The target was a transposase zinc-ribbon domain-containing protein from Flavobacteriales, possibly a single domain of the full protein. Its binding site was a largely hydrophobic surface formed by helices and neighboring loops, with polar and charged residues around it. The binder was a 114-residue nanobody.

Target sequence: MIKSDFKSIEEVLKAYPNEQACIEHLEQIRWNGDIKSPFDSSSKVYRCKNNRYRCKNTGKYFNVKTNTIFDNTKLGLQKWFVALYIVDSKQHISSLQLSRDIGITQKSAWLMLQRIRKCFGIESNLSS

Starting nanobody sequence: QVQLVESGGGLVQAGGSLRLSCAASGSSKLILRMGWYRQAPGKQRELVAAIMLKSPPNYADSVKGRFTLSRDNAKNTVYLQMNSLKPEDTAVYYCNVNSLITYWGQGTQVTVSS

Folding the sequences together gives this model.
Amino acid sequence: MIKSDFKSIEEVLKAYPNEQACIEHLEQIRWNGDIKSPFDSSSKVYRCKNNRYRCKNTGKYFNVKTNTIFDNTKLGLQKWFVALYIVDSKQHISSLQLSRDIGITQKSAWLMLQRIRKCFGIESNLSS
Amino acid sequence: QVQLVESGGGLVQAGGSLRLSCAASGSSKLILRMGWYRQAPGKQRELVAAIMLKSPPNYADSVKGRFTLSRDNAKNTVYLQMNSLKPEDTAVYYCNVNSLITYWGQGTQVTVSS
Repeated sequence: MIKSDFKSIEEVLKAYPNEQACIEHLEQIRWNGDIKSPFDSSSKVYRCKNNRYRCKNTGKYFNVKTNTIFDNTKLGLQKWFVALYIVDSKQHISSLQLSRDIGITQKSAWLMLQRIRKCFGIESNLSS
Repeated sequence: QVQLVESGGGLVQAGGSLRLSCAASGSSKLILRMGWYRQAPGKQRELVAAIMLKSPPNYADSVKGRFTLSRDNAKNTVYLQMNSLKPEDTAVYYCNVNSLITYWGQGTQVTVSS
């Protein structure tokens, strides 16, 4: 391992300073240059504008967020990355505190926490 | 810090099977992607198989149909079932884990004798 863990929200923001940086990280780790349709892994994939792709066999569009915890989110990926860092670094966090830390509504923070907990199998020890 | 514990490597005859596992442990582990790379002597490290959150696994063409990757998200563990092994599968296999940071295992040797 060359890099140490992030020590602050500021370090995360420096590493991922905008949405494109976040997208590039996710595309690198998801596809590593070999983009696969989540709808038909054997299909040819067309590159489209704005980091979108089209699956030829199904005609459906997708992006790097499709079929992930980021799927259909209105929140920017940078806020998700910060949220993941915070949840990963703290043993307990409320939706209120998360909403304050990343500047989103408490309802959005609550939904974000629920999605993270379900996806990663985190026990309900973080109940409010 | 994430620590990766790899197991399951070894020596096997051609046509045989091995099952590799890699468990991510340590402080906290919100892991976006888990998988395996391999490196044979004198060659570059290459992707074998990887799985990212609820997506189908991605396989190298050379292992499709022979290797199966599975992931236990609750345990942050990935398993690679390697069937119909060939001498060209001989390599050091590295667990690769990605969160906001990338982690590599120390590697486990797989040797397939003819």

All structures and binding effects were computed, not measured, and may be mistaken. Residues were numbered sequentially along each chain, without an antibody numbering scheme. Below, target residues are identified as such, and all others belong to the binder.

In the starting model, CDR1 lay against target I29, L84, V87, D88 and F120. CDR2 met target L26, I29, R30, I69, C119 and F120, while CDR3 reached target D5, F6, Y16, H25, I29, F81 and Y85. Each variant was made from, and compared with, the current lead, initially this starting design.

With Y103N in place, the binder was predicted to hold the target about as before. Y103, in CDR3, had formed a hydrogen bond with target D5, whereas the shorter asparagine only grazed target I2. That bond therefore appeared to contribute little. The starting design remained the current lead.

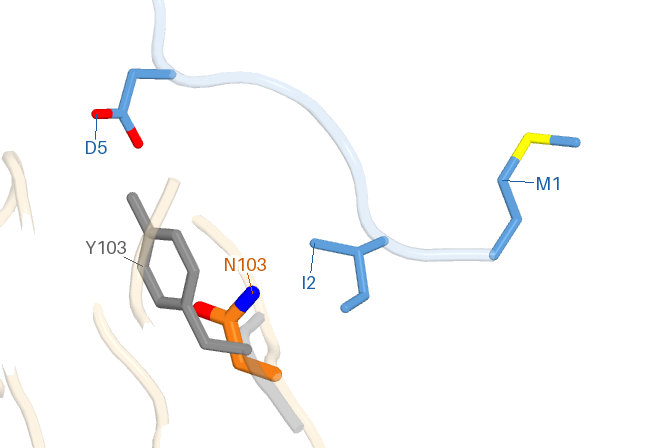
Y103N is shown near target M1, I2 and D5, with the old side chain in gray, the new one in orange and target residues in blue. Dashes in these pictures mark polar contacts in a single prediction; some don't hold up in repeat predictions, and the text doesn't count them.

The variant combining M52F, S99G and I101L was expected to gain affinity, and it became the current lead. In CDR2, F52 kept the methionine's contacts with target I29 and R30, though not with L26. In CDR3, G99 preserved the backbone hydrogen bond to target H25, and L101 rested on target D5 and F6 as isoleucine had. A rigid aromatic ring may have suited the nonpolar parts of target I29 and R30, but the gain could not be assigned to one substitution.

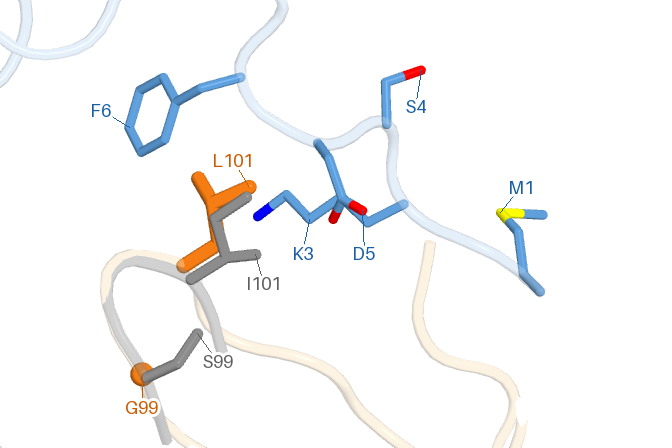
I101L and S99G are shown with target M1, K3, S4, D5 and F6.

For S55L with N98A, predicted binding improved, and both were carried into the current lead. S55 in CDR2 had only brushed target R30, while the larger leucine settled against target N67. In CDR3, A98 retained the contact with target I29 without placing a polar amide beside that hydrophobic side chain. Either change, or both, could have supplied the benefit.

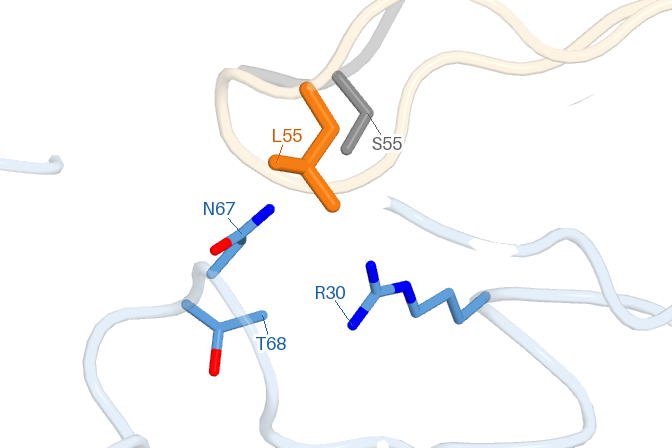
S55L is shown with target R30, N67 and T68.

When S27H, F52L and L100F were modeled together, the complex was destabilized, and the nanobody took up a different pose. H27 in CDR1 made no consistent contact, where serine had grazed target D88. Residue 52 moved from target I29 and R30 to target L84, Y85 and D88. Residue 100 in CDR3 left target F6, F81 and Y85, lost its backbone hydrogen bond to target Y16, and lay against target T68 and I69. Phenylalanine may have been too bulky for the leucine's pocket, although its effect was not isolated. None of these substitutions was kept.

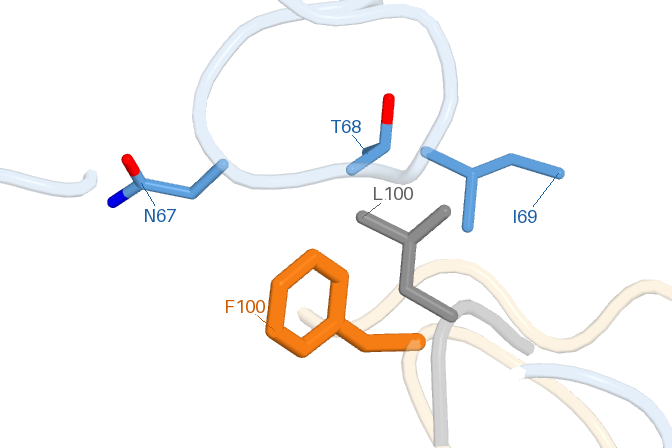
L100F is shown with target N67, T68 and I69, with the old binder superposed on the new pose.

Once F52Q was introduced, the binder was predicted to bind far more loosely, and the variant was discarded. F52 had covered target I29 and R30, but with glutamine no reliable pose emerged. This single substitution suggested that the patch required a substantial nonpolar surface, which a flexible polar amide could not provide.

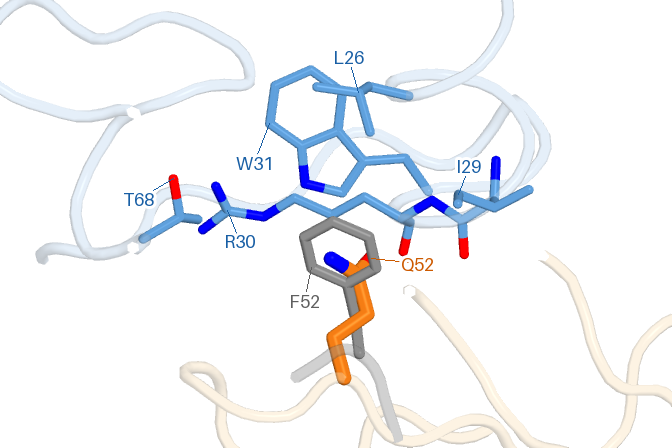
F52Q is shown with target L26, I29, R30, W31 and T68, with the variant superposed on the earlier design's pose.

The L101A variant was expected to keep roughly the affinity of the current lead and did not replace it. Alanine gave up the contacts with target D5 and F6 and touched target S4 instead, while neighboring L100 gained a contact with target V12. A large side chain at position 101 thus seemed dispensable, perhaps because the loop could adjust.

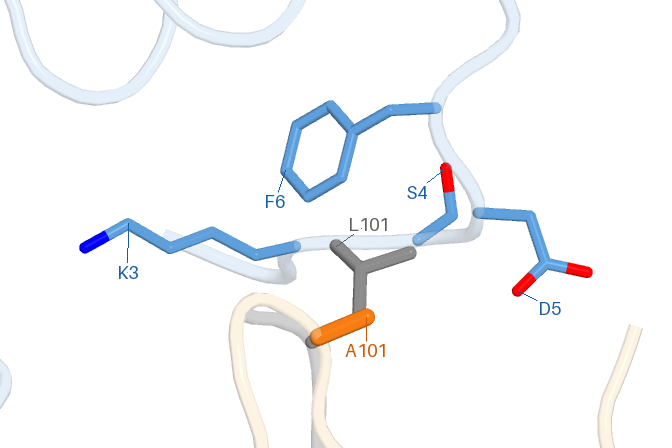
L101A is shown with target K3, S4, D5 and F6.

For K29R with G99S, predicted binding persisted essentially unchanged, as did the current lead. Residue 29 in CDR1 still bonded to target D88, and residue 99 to target H25. Both hydrogen bonds came from the binder's backbone, which plausibly explained the tolerance of different side chains.

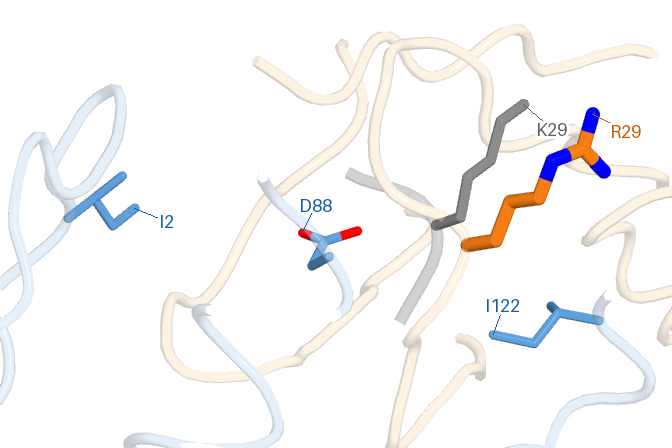
K29R is shown with target I2, D88 and I122.

When S28T was modeled, the stability of the complex was largely unaffected. Threonine, which also carries a hydroxyl, preserved the hydrogen bond from this CDR1 position to target D88. Framework K64 no longer sat near the like-charged target K36, but this brought no evident benefit, and S28 was retained.

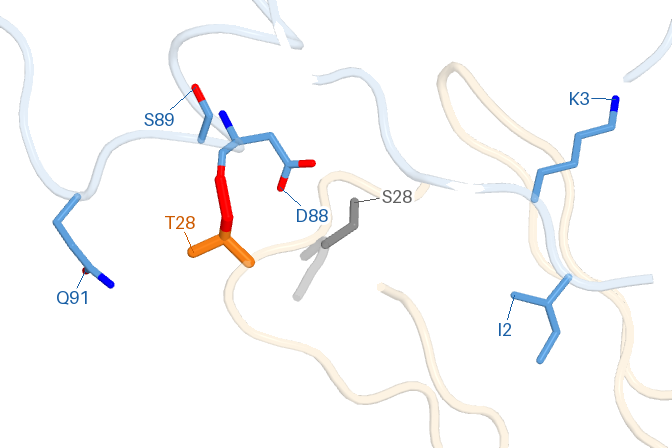
S28T is shown with target I2, K3, D88, S89 and Q91.

With R33L, F52Y and K54W installed, the binder was predicted to bind much as before. L33 in CDR1 still touched target I29 but lost the arginine's hydrogen bond to its backbone. Y52 kept target I29 and R30 and added T68. In CDR2, K54 had touched target C119 and bonded to the backbone of target K118. Tryptophan bonded instead to the backbone of target N67 and spread across target N67, T68, I69 and C119, while L100 gained target L84. The broader contact gave no net advantage, possibly because gains and losses canceled, and the current lead stood.

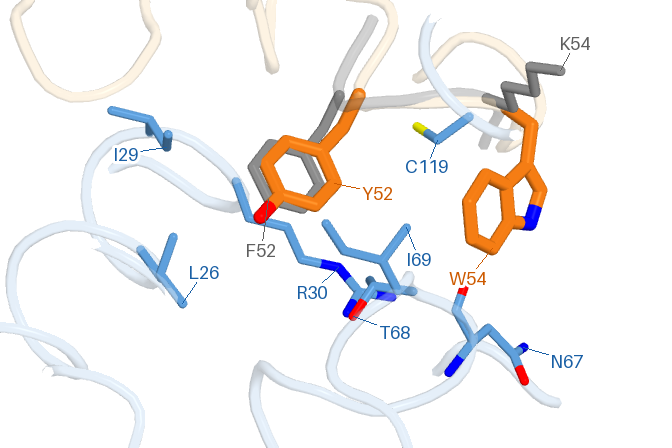
F52Y and K54W are shown with target L26, I29, R30, N67, T68, I69 and C119.

The variant carrying L55N and A98G was expected to lose affinity and was set aside. N55 only skimmed target R30, N67 and T68, where leucine had rested firmly on target N67. G98, lacking the alanine's methyl group, scarcely reached target I29. A new contact between F52 and target T68, and the separation of K64 from target K36, did not compensate. The same two positions had changed in an earlier gain, supporting a role for nonpolar contact at one or both.

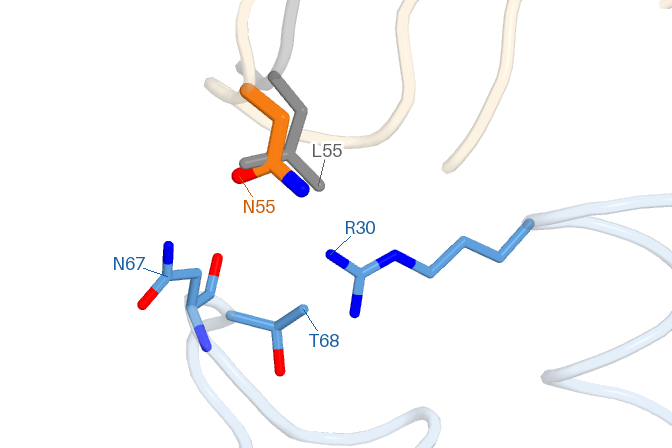
L55N is shown with target R30, N67 and T68.

For S27K, computed binding stayed about the same. Serine had been at the margin of target D88, and lysine came only marginally into contact with target D5 and D88. Despite these nearby acidic groups, it formed no salt bridge, and the substitution was not carried forward.

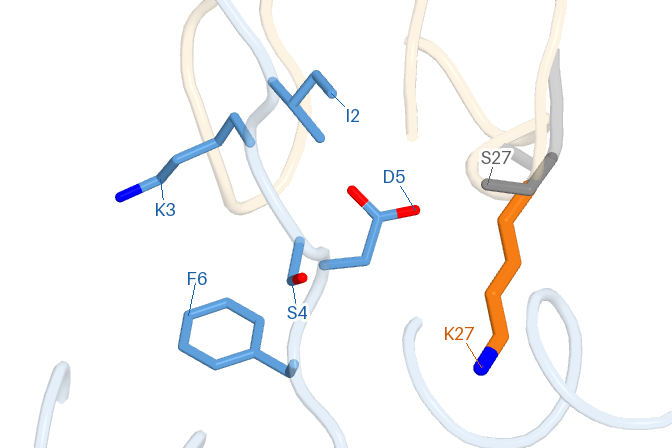
S27K is shown with target I2, K3, S4, D5 and F6.

When I31R and L32V were modeled in CDR1, the complex was destabilized, so neither was retained. Residue 31 grazed target F120 both before and after, and V32 still met target I29 and F120, but L30 lost its contact with target V87. A shorter side chain at 32 or a charge at 31 may have disturbed the seating of the loop, although the contacts did not distinguish these possibilities.

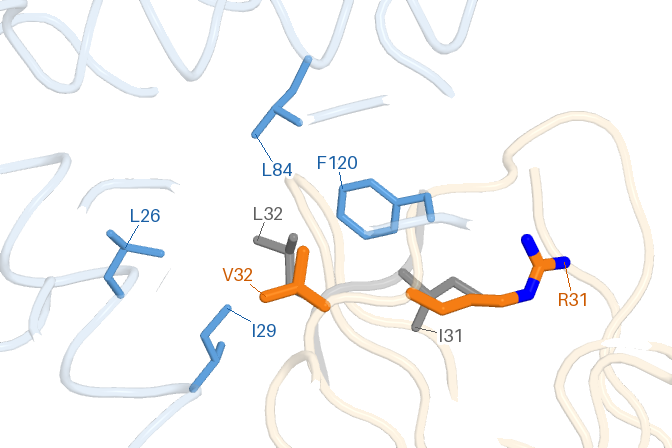
L32V and I31R are shown with target L26, I29, L84 and F120.

Once R33T was introduced, the binder was predicted to bind more tightly, and this variant became the current lead. Threonine preserved both the contact with target I29 and the hydrogen bond to its backbone. Elsewhere, F52 gained target T68 and framework D61 formed a salt bridge with target K36, while framework Y37 lost a hydrogen bond to target N32. A compact, uncharged residue apparently did the arginine's job and may have let the surrounding surface fit better.

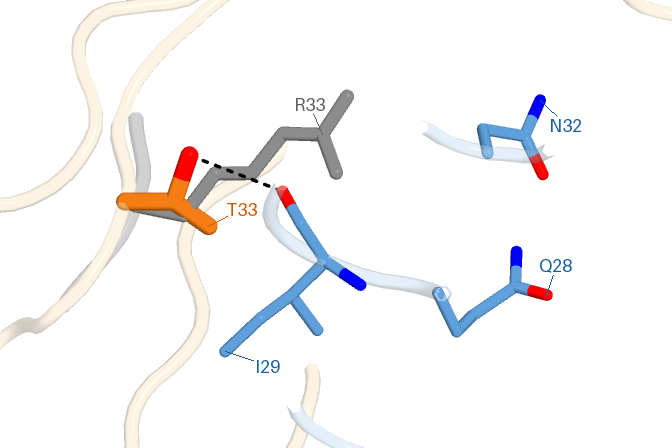
R33T is shown with target Q28, I29 and N32.

The variant combining L30D, F52I and L55T was expected to lose a great deal of affinity and was rejected. It yielded no dependable pose. L30 had nestled among target L84, V87, D88 and F120, with a backbone hydrogen bond to target D88, so aspartate would have put a negative charge into a hydrophobic patch beside another carboxylate. However, the variant also removed the F52 ring from target L26, I29, R30 and T68 and shortened the side chain facing target N67, leaving the cause unresolved.

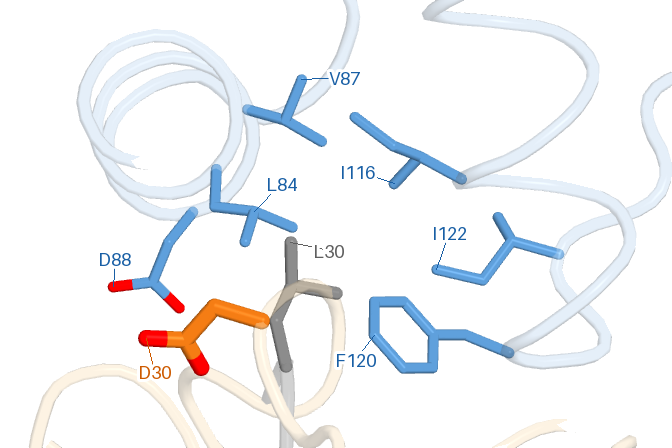
L30D is shown with target L84, V87, D88, I116, F120 and I122.

For L53S, predicted binding deteriorated, and the leucine was kept. This CDR2 residue had lain against target T68, C119 and F120, whereas serine only brushed target C119. T33 also lost its hydrogen bond to the backbone of target I29, although L100 gained target L84. Loss of nonpolar contact, with nothing sufficient to offset it, was a plausible cause.

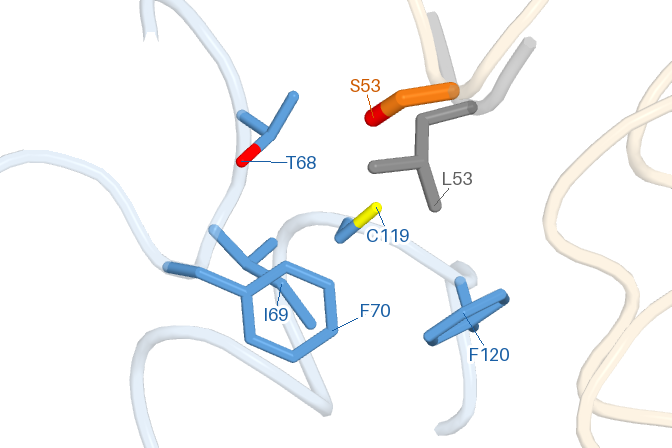
L53S is shown with target T68, I69, F70, C119 and F120.

When I31F and L53G were modeled together, the complex was about as stable as that of the current lead, which was retained. Like serine, G53 scarcely reached target C119, and F31 remained peripheral to target F120. L32 gained target F70, L100 gained target V12, and Y37 recovered its hydrogen bond to target N32. Meanwhile, L30 lost target L84, and both the T33 hydrogen bond and the D61 salt bridge disappeared. Leucine at 53 was therefore not indispensable. Glycine's flexibility or the added phenylalanine may have allowed a compensating rearrangement.

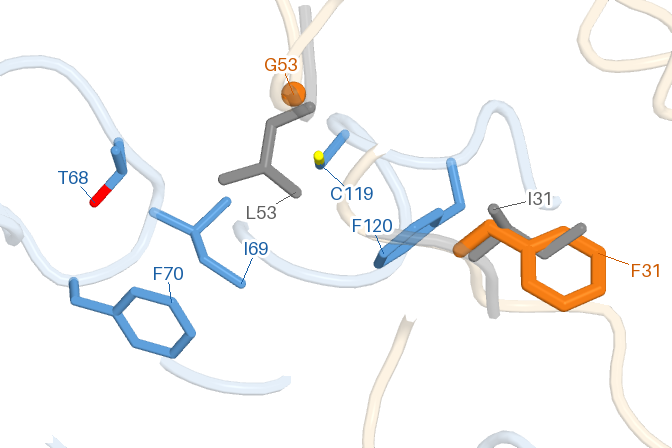
L53G and I31F are shown with target T68, I69, F70, C119 and F120.

With T33R and L101I restoring two starting residues, the binder was predicted to bind more loosely, and the reversions were not kept. R33 made the same contacts with target I29 as threonine, and Y37 regained its bond to target N32. I101 touched target D5 and F6 but lost K3. These small differences explained little, but the outcome agreed with the preference for threonine seen when position 33 was changed alone.

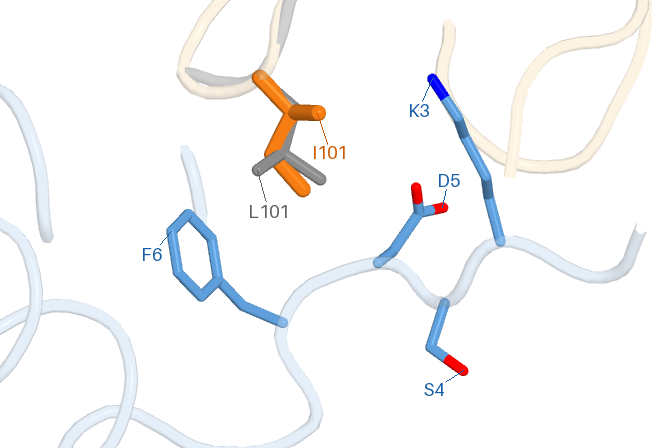
L101I is shown with target K3, S4, D5 and F6.

The variant carrying N58D and L100E was expected to suffer a large loss of affinity and was not taken forward. No credible pose was obtained. N58 in CDR2 had touched target K36, a reasonable neighbor for aspartate. L100, by contrast, had occupied the aromatic pocket of target F6, F81 and Y85, with its backbone bonded to target Y16. Burying a glutamate there was the likelier cause, although the substitutions were not tested separately.

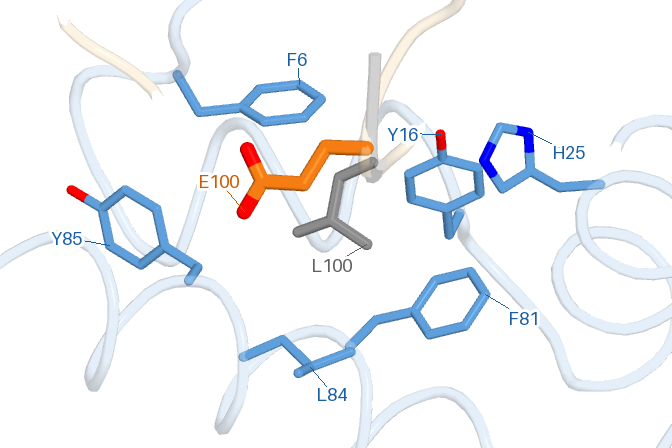
L100E is shown with target F6, Y16, H25, F81, L84 and Y85.

The best design overall was the lead obtained with R33T, which also carried M52F, S55L, N98A, S99G and I101L. It had a confidently modeled interface and was predicted to bind far better than the starting nanobody.

Final nanobody sequence: QVQLVESGGGLVQAGGSLRLSCAASGSSKLILTMGWYRQAPGKQRELVAAIFLKLPPNYADSVKGRFTLSRDNAKNTVYLQMNSLKPEDTAVYYCNVAGLLTYWGQGTQVTVSS

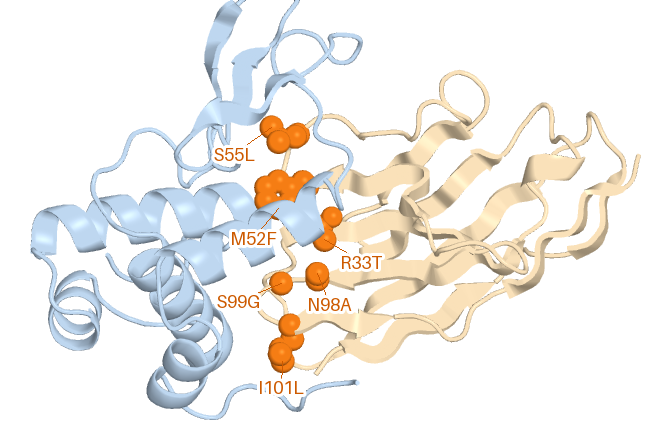
The final complex is shown with the target in pale blue, the binder in pale orange and the side chains that differ from the start as orange spheres.

Taken together, the predictions favored hydrophobic side chains on the main patches of this target. These were an aromatic ring at 52 over target I29 and R30, leucine at 30 against target L84, V87 and F120, and leucine at 100 among target F6, F81 and Y85, although the two leucines were only changed alongside other residues. Support appeared to come from L32, A98 and T33 around target I29, from L55 against target N67 and, depending on context, from L53 against target C119 and F120. At position 33, a small hydroxyl-bearing residue was preferred to arginine.

The favored designs also kept a hydroxyl at 28 for target D88 and backbone hydrogen bonds from positions 29, 30, 99 and 100 to target D88, H25 and Y16. Positions 27, 29, 99, 101 and 103 appeared comparatively permissive. The predictions argued against glutamine at 52, serine at 53, acidic residues in the hydrophobic pockets, and combinations that thinned the nonpolar contact around target I29.